# Two helices on a greasy, polar-rimmed face: a binder for UPF0398 protein lmo1889

A phenylalanine on a late helix of the target, UPF0398 protein lmo1889 from Bacillales, gives this site its character: a broad aromatic ring for a binder to cover. The chain studied may be a single domain of the full protein. Everything below, structures and outcomes alike, was computed; nothing was measured at the bench.

Target sequence: MKSIAVTGYKNFELGIFKKDADEAVYIKETIKRHLLPLVEDGLEWVIISGQLGIELWAGDVVAELKADYPIKLAILEPFEKQSANWNEANQLWASEVLEKADYHAFITKRPYESPAQFAARDGFIIDNTDGALLVYDLEKEGSPKFFYDRATQAKEQSNYYIDCIDFYALQEVVEDMNQTF

Starting binder sequence: MSKEEKAKKEEMKKALKENKIELPEEEAEFGMSEEEIIKQLMEISKKFQEVLGLFSGDDKKKKKKKKR

Folding the sequences together gives this model.
Amino acid sequence: MKSIAVTGYKNFELGIFKKDADEAVYIKETIKRHLLPLVEDGLEWVIISGQLGIELWAGDVVAELKADYPIKLAILEPFEKQSANWNEANQLWASEVLEKADYHAFITKRPYESPAQFAARDGFIIDNTDGALLVYDLEKEGSPKFFYDRATQAKEQSNYYIDCIDFYALQEVVEDMNQTF
Amino acid sequence: MSKEEKAKKEEMKKALKENKIELPEEEAEFGMSEEEIIKQLMEISKKFQEVLGLFSGDDKKKKKKKKR
């Protein structure tokens, strides 16, 4: 596998409003643990759309991994000015991740006009990656649902890879990181 | 709706506003009102916090932790 999309909940869906919240350590470690075996097996590209939350945390993880691995980050935003109305801290977070990207493009080359631009993003990303890593719990539907449903259809029609990290998997990482008797 | 649930809903609304988080049209496309979307956010965040809450300290009765 050469390329993987990473997506998941927005941070505020998790009740998190700061990128450096205590929970972020566990989220980033979980993403890292799921990416590392793939990187060691030839993964070259991580693709995100630049959403707040899981995707920007994944961008931070990829930036850290670059110190030791020849991994690259692509940011494929659905439309122009995606972050323009975010608060100052979140705009800074997005710009810091963008500074670490090896490729940046807009899937539609105009500002937000309609939900069709999100569908175009999802379709383009799935068509141009070998698989996806999601931080998403099927019992707690949220914004990742549409990407998950579409990626599942691609998996049924091809060898599209899907790794879906639910809250139980996150809990296992938390317990592992805190269990040192 | 309980008083506790109503208070948590208002806290969520306040946090979204203070952080300039506009509910995306993608979520409104689900045919959901703003109130329904906020309720969904509360359910997701509640479950997430419960799962990670093993270390949140919400269990104040853990004072029996022995000192070294």

That phenylalanine is F167, with L170 and V174 further along the same helix. A second greasy patch is formed by F12 and L14 on an early helix and F17 in the loop after it. Around these lie polar and charged groups: E13, E23, N87, R121, K140 and the loop E141 to S143. The starting binder is a 68-residue minibinder whose helix 2 lies over F167 and L14, while its helix 1 runs past F12, F17 and N87. Each candidate below was made from the template, meaning the best design so far, and replaced it only if predicted to be better.

## 1. S45R and K47Y

S45R with K47Y likely made a looser binder than the template, by prediction, so the starting design stayed in place. Both positions are on helix 2 of the binder. S45 had paired backbone to backbone with the target's E13 and touched L14. R45 kept L14 and reached G15, but the backbone pairing was gone, as was a hydrogen bond from the binder's Q49 to E23. Y47 still covered K140 and F167, as the lysine had. The lost hydrogen bonds may account for the drop, though the two edits were not separated.

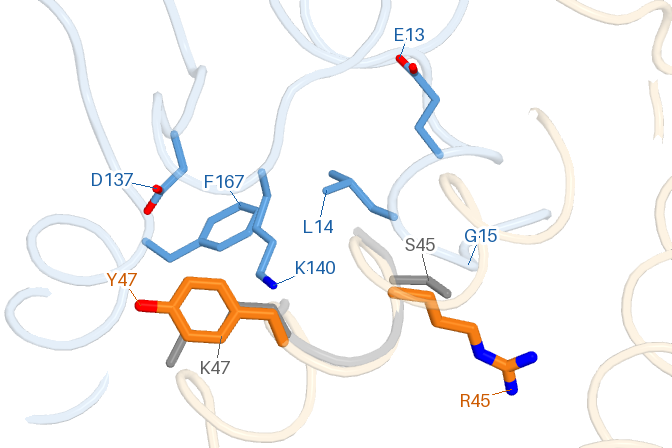
Close-up of S45R and K47Y, with the old side chains in gray, the new ones in orange and target residues including E13, L14, K140 and F167 in blue. In every panel, a dashed line is a polar contact in that particular model; the text follows the consensus of the predictions, so the two can differ.

## 2. N19E and E29F

In the candidate carrying N19E and E29F, the interaction with the target was predicted to be weakened, and the template was kept. N19, on helix 1, had rested against F17 and hydrogen-bonded to N87 through both its backbone and its side chain. E19 held none of this and only grazed N90. In the loop between the helices, residue 29 moved from P115 to E13 and S143. The loss of the N87 hydrogen bonds is a plausible cause, but E29F changed at the same time.

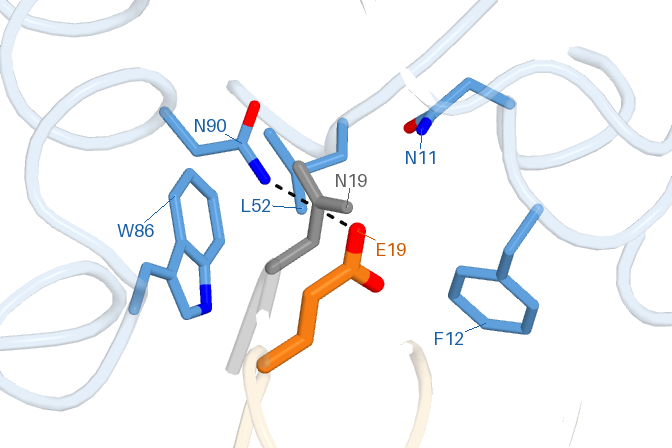
Close-up of N19E, with the old binder laid onto the new pose and target residues F12, L52, W86 and N90 among those drawn.

## 3. L41P

The L41P variant was predicted to bind the target far less tightly than the template, which therefore carried on unchanged. L41 is in helix 2, where its side chain covered F12 and E13. With proline there, the modelled complex was too uncertain for any contact at this position to be trusted. Proline has no backbone N–H to give to a helix, so it probably disturbed the helix as well as removing the leucine's greasy surface.

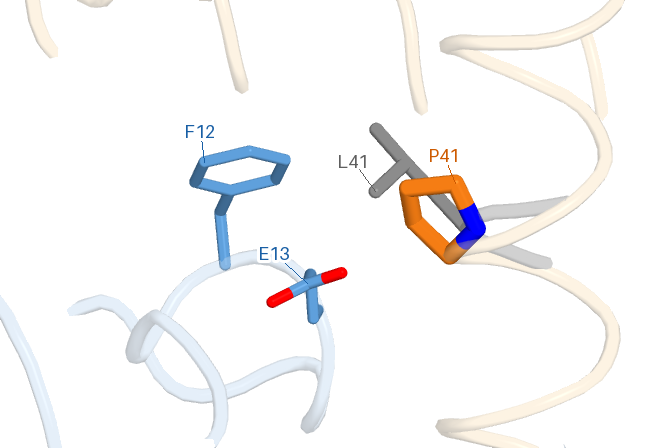
Close-up of L41P beside target residues F12 and E13.

## 4. P24L, E29F and Q40M

Assessed with P24L, E29F and Q40M together, the binder was predicted to outperform the template, and all three edits were carried forward. L24, at the end of helix 1, made no steady contact, where P24 had only brushed K10. M40, on helix 2, gave up the glutamine side chain's hydrogen bond to the backbone of E141. F29 left P115 and settled against G142 and S143. The binder also shifted: E11 and M12 now met F17, and A15 moved from F17 to F12, while L16 lost F12 and N19 lost F17. The new aromatic contact at 29 may have helped, but nothing here separates the three edits.

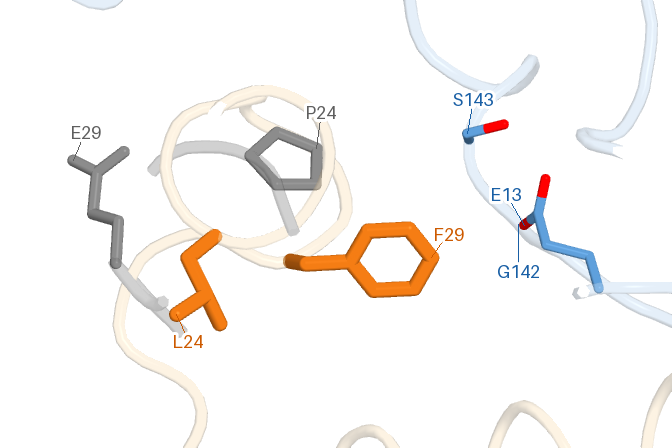
Close-up of P24L and E29F, with the old binder laid onto the new pose and target residues E13, G142 and S143 drawn.

## 5. E25P and V51I

The E25P and V51I candidate was predicted to engage the target less strongly than the new template did, and neither edit was kept. E25, near the end of helix 1, had hydrogen-bonded to Y112 and lain against Y112 and F118; P25 kept only the contact with Y112. On helix 2, I51 still covered F167 and Q171 but lost Y168 and the backbone hydrogen bond to Q171. Helix 1 also shifted, trading the contacts of E11 and M12 with F17 for contacts from A15 and N19. Proline's side chain cannot hydrogen-bond, which may be part of the cost.

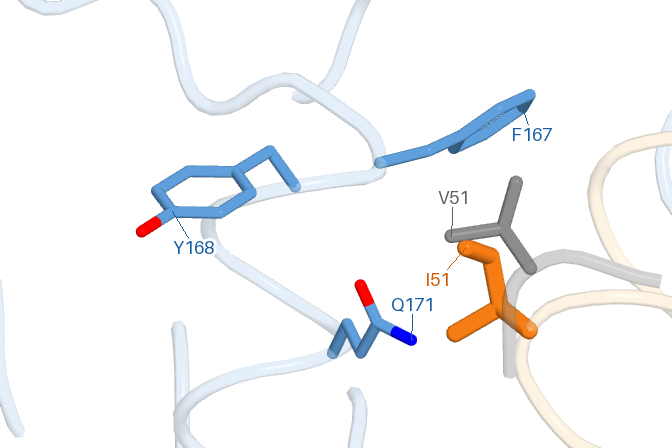
Close-up of V51I beside target residues F167, Y168 and Q171.

## 6. E25F and A28H

E25F with A28H likely made the binder neither tighter nor looser than the template, by prediction, and the template was retained. F25 lost the hydrogen bond to Y112 and the contact with F118, but it kept Y112 and added P115. H28, in the loop, reached E141, G142, K145 and F146, where alanine had only grazed G142 and S143. The larger ring-bearing side chains may have gained about as much contact as the lost hydrogen bond was worth.

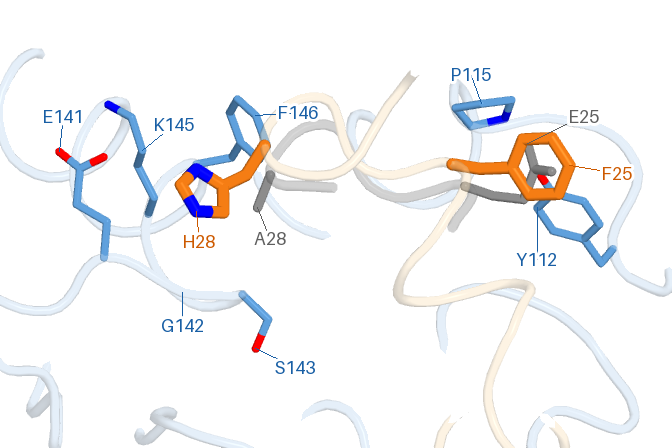
Close-up of E25F and A28H, with target residues including Y112, P115, E141 and F146 drawn.

## 7. S45L

In the S45L variant, the interaction with the target was predicted to be weakened, and the template stood. This was a single edit, so the result belongs to position 45. L45 lost the backbone pairing with E13 and sat only loosely near E13, L14 and G15. Helix 1 adjusted too: N19 left F12 and I21 left Y112 and F118, while A15 met F17 and L16 met F12. Leucine is bulkier than serine and has no polar group, and was probably a poor fit in this close spot.

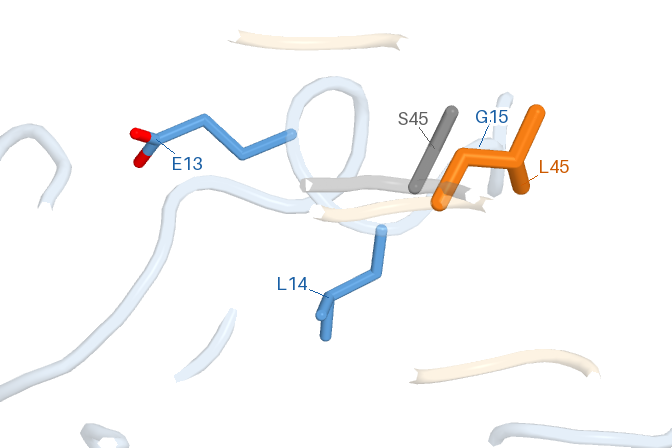
Close-up of S45L beside target residues E13, L14 and G15.

## 8. E18L and I21M

The variant with E18L and I21M was predicted to bind the target less tightly than the template, so helix 1 kept its glutamate and isoleucine. L18 stayed against N87 but lost the hydrogen bond that E18 had made there. M21 kept Y112 and lost F118. Elsewhere, L41 lost F12 while A15 gained F17. Leucine's side chain cannot hydrogen-bond to N87, which is a likely part of the loss, though I21M cannot be ruled out as a cause.

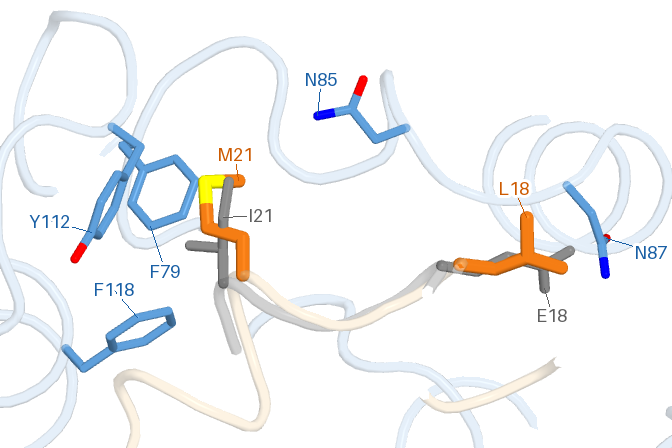
Close-up of E18L and I21M, with target residues including N87, Y112 and F118 drawn.

## 9. E27I

Assessed with E27I alone, the binder was predicted to perform like the template, which was not replaced. E27, in the loop after helix 1, had lain against F146. I27 lost that contact and came only loosely near S143. Since no other edit was involved, the contact between residue 27 and F146 seems to have contributed little.

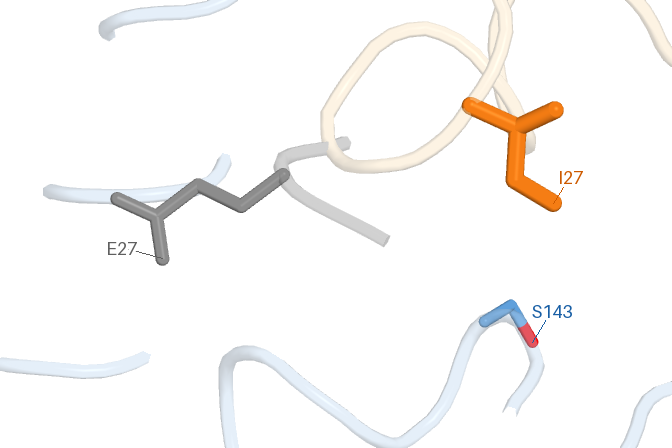
Close-up of E27I, with the old binder laid onto the new pose and target residue S143 drawn.

## 10. K47G, V51H and F55Y

The candidate with K47G, V51H and F55Y was predicted to engage the target less strongly than the template did, and all three edits were dropped. K47 had covered K140 and F167 and hydrogen-bonded to Y168; G47 was left with only faint contact with K140 and F167. H51 still met F167, Y168 and Q171 but lost the backbone hydrogen bond to Q171. Y55 made no steady contact, and F55 had made little. Glycine has no side chain to cover F167, which probably hurt, although the edits were not tested apart.

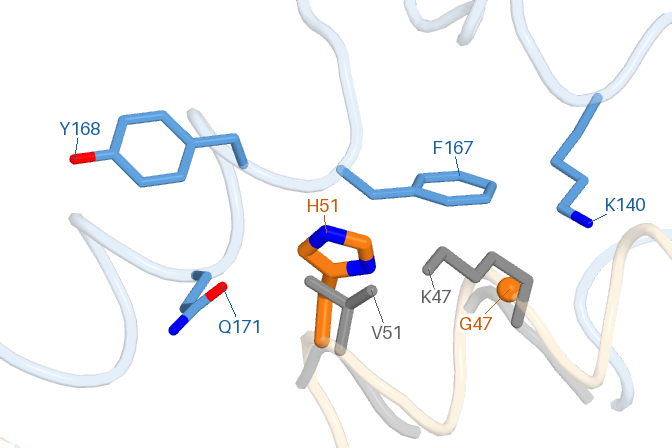
Close-up of K47G and V51H beside target residues K140, F167, Y168 and Q171.

## 11. M12Y, F48I and Q49T

M12Y, F48I and Q49T together likely made a far looser binder than the template, by prediction, and none was adopted. Y12 kept the methionine's contact with F17. On helix 2, I48 held L14 and F167 but lost I16 and E23. T49 lost both hydrogen bonds of Q49, one to the backbone of L14 and one to E23. S45 also lost its pairing with E13. Isoleucine is smaller than phenylalanine and has no ring, so thinner cover at 48 is a reasonable suspect alongside the missing hydrogen bonds.

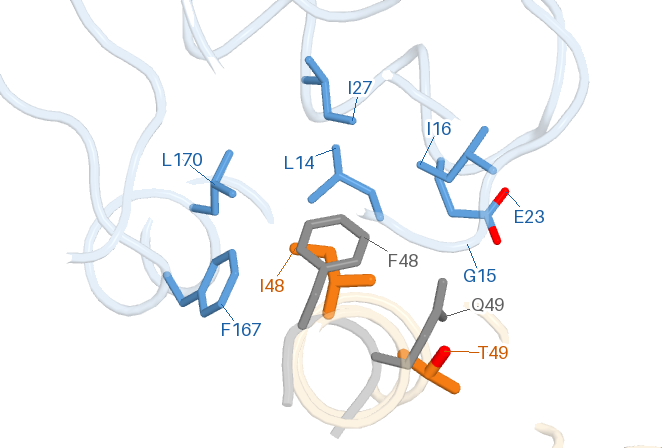
Close-up of F48I and Q49T, with target residues including L14, I16, E23 and F167 drawn.

## 12. A15R and I44V

In the A15R and I44V candidate, the interaction with the target was predicted to be preserved, and the template remained as it was. R15, on helix 1, moved from F12 to F17. V44, on helix 2, kept Y9 and added K140. The pose shifted: L16 gained F12 and F17, while E11 and M12 lost F17 and E18 lost its hydrogen bond to N87. Valine is slightly smaller than isoleucine but equally greasy, which may be why Y9 stayed covered.

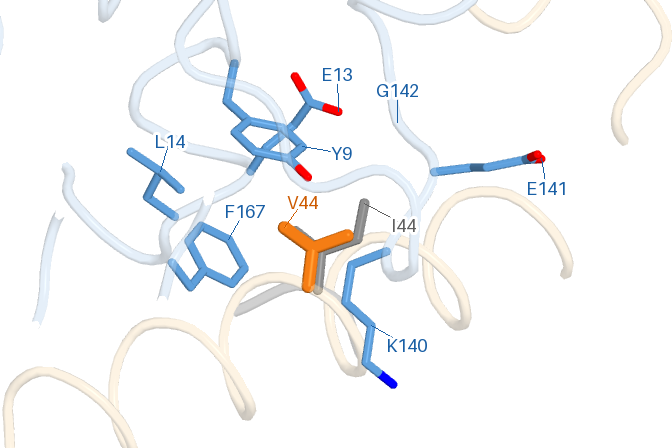
Close-up of I44V, with target residues including Y9, E13, L14 and K140 drawn.

## 13. D58S

The D58S variant was predicted to bind the target more tightly than the template, and S58 was carried forward. Residue 58 is in the loop after helix 2, just ahead of the lysine-rich tail. Neither the aspartate nor the serine made steady contact with the target. The edit removed a negative charge, but the contacts do not explain the gain.

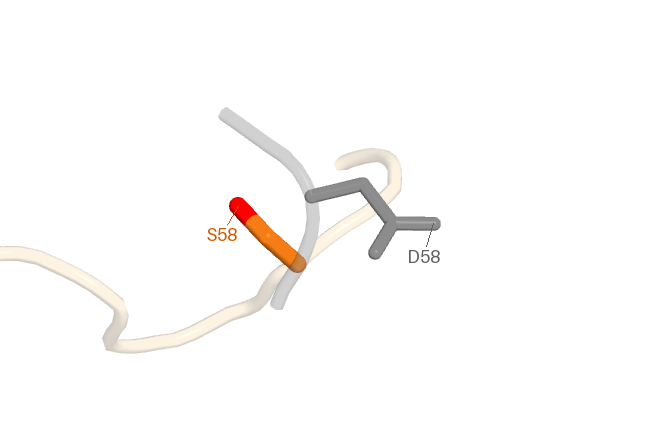
Close-up of D58S, with the old binder laid onto the new pose and no target residue close enough to be drawn.

## 14. E27L, F48W and F55Y

Assessed with E27L, F48W and F55Y, the binder was predicted to underperform the template, and the edits were set aside. L27 was only loosely near S143 and F146. W48 kept L14, F167 and L170 and added Y9, D137 and D166, but lost I16 and E23. Y55 moved from E23 to V174 and N178. The pose shifted, and V51 lost Y168. Tryptophan is larger than phenylalanine and may have been too big for this spot; its longer set of neighbors did not bring a better prediction.

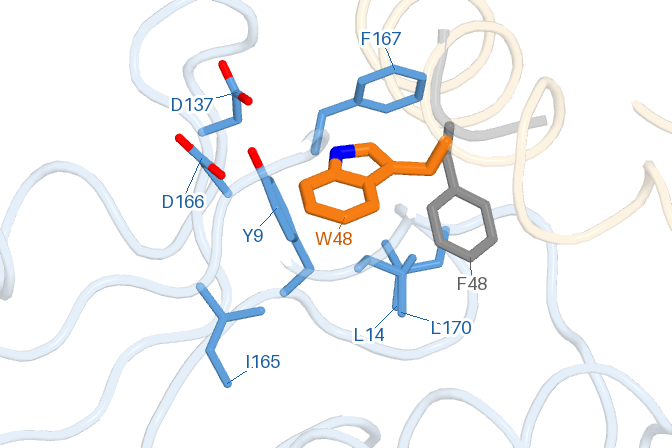
Close-up of F48W, with target residues including Y9, L14, D166, F167 and L170 drawn.

## 15. E26Q and I44S

The candidate with E26Q and I44S was predicted to engage the target far less strongly than the template did, and the template was kept. E26, in the loop, had formed a salt bridge with K10 and R121 and touched F118; Q26 met only S143. S44 lost Y9 and hydrogen-bonded to K140 instead. S45 lost its pairing with E13, and K47 lost F167. Putting a small polar serine where a greasy side chain had covered Y9 is the likelier fault, but the pair was not split.

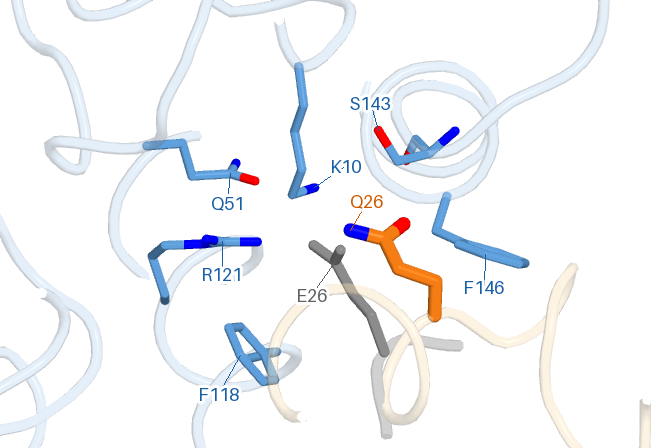
Close-up of E26Q, with target residues including K10, F118, R121 and S143 drawn.

## 16. A28L and F29E

A28L with F29E likely made a looser binder than the template, by prediction, so A28 and F29 stayed. Both native side chains of the template had touched S143 from the loop, and neither replacement made steady contact. Further off, E22 lost a hydrogen bond to W86 and E18 lost N87, while F48 gained L170. Replacing an aromatic ring with a charged side chain at 29 probably cost greasy contact, though A28L may share the blame.

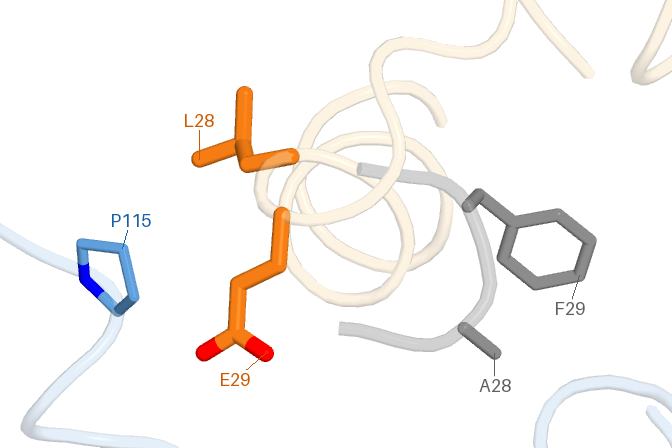
Close-up of A28L and F29E, with the old binder laid onto the new pose and target residue P115 drawn.

## 17. E26S and Q49Y

In the E26S and Q49Y candidate, the interaction with the target was predicted to be strengthened, and both edits were carried forward. S26 gave up the salt bridge with K10 and R121, which the neighboring E25 makes in the new pose. The serine's side chain instead hydrogen-bonded to the backbone of G142. Y49 hydrogen-bonded to the backbone of G15 and to E23, where Q49 had made no steady contact in this template. S45 exchanged its pairing with E13 for a hydrogen bond to the backbone of L14. These new polar contacts may explain the gain, but the edits were not separated.

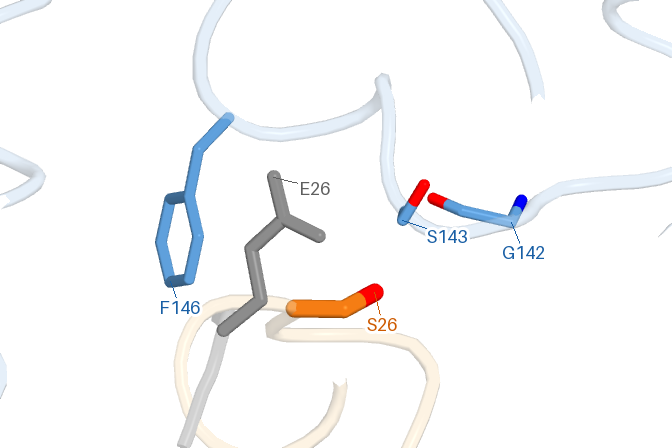
Close-up of E26S, with the old binder laid onto the new pose and target residues G142, S143 and F146 drawn.

## The final design

The last candidate was the overall best, and was predicted to be far better than the starting design. It carries P24L, E26S, E29F, Q40M, Q49Y and D58S.

Final binder sequence: MSKEEKAKKEEMKKALKENKIELLESEAFFGMSEEEIIKMLMEISKKFYEVLGLFSGSDKKKKKKKKR

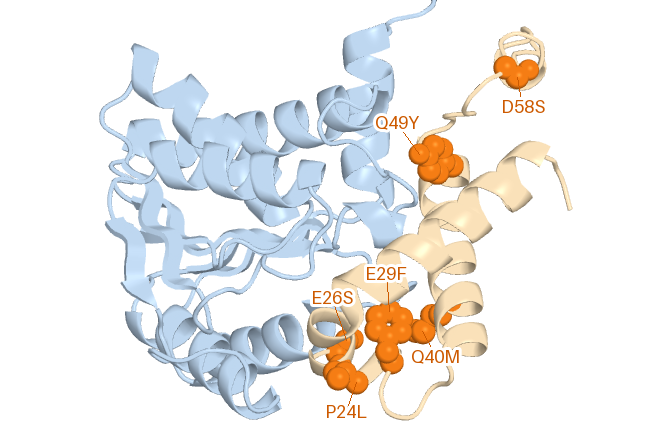
The whole final complex, with the target in pale blue, the binder in pale orange and the side chains that differ from the start shown as orange spheres.

## What this target wants from a binder

The predictions favor a helix 2 that covers F167 and L14 with side chains of the right size. Phenylalanine at 48 is the best supported choice, since isoleucine and tryptophan both appeared in weaker candidates, though always with other edits. Position 44 wants a greasy side chain against Y9: valine was tolerated in a pair, while serine came with a large loss. Leucine at 41 covers F12 and E13, and proline there should be avoided.

Position 45 favors a small polar serine; leucine alone weakened the prediction, and arginine did so in a pair. Lysine at 47 and valine at 51 are the safer choices beside F167, with the evidence again coming from combined edits. Tyrosine at 49 looks useful for reaching E23 and G15.

On helix 1, the predictions favor polar side chains at 18 and 19, near N87 and W86, and a greasy one at 21 for Y112 and F118. Position 25 accepted phenylalanine in a pair, but proline came with a loss.

In the loop, serine at 26 and phenylalanine at 29 suit the G142 and S143 stretch in the best design, though phenylalanine at 29 did not rescue the candidate with N19E. Position 27 appears forgiving, at least of isoleucine. The gain from serine at 58 is worth keeping, but without a contact to explain it, it should not be read as a general rule.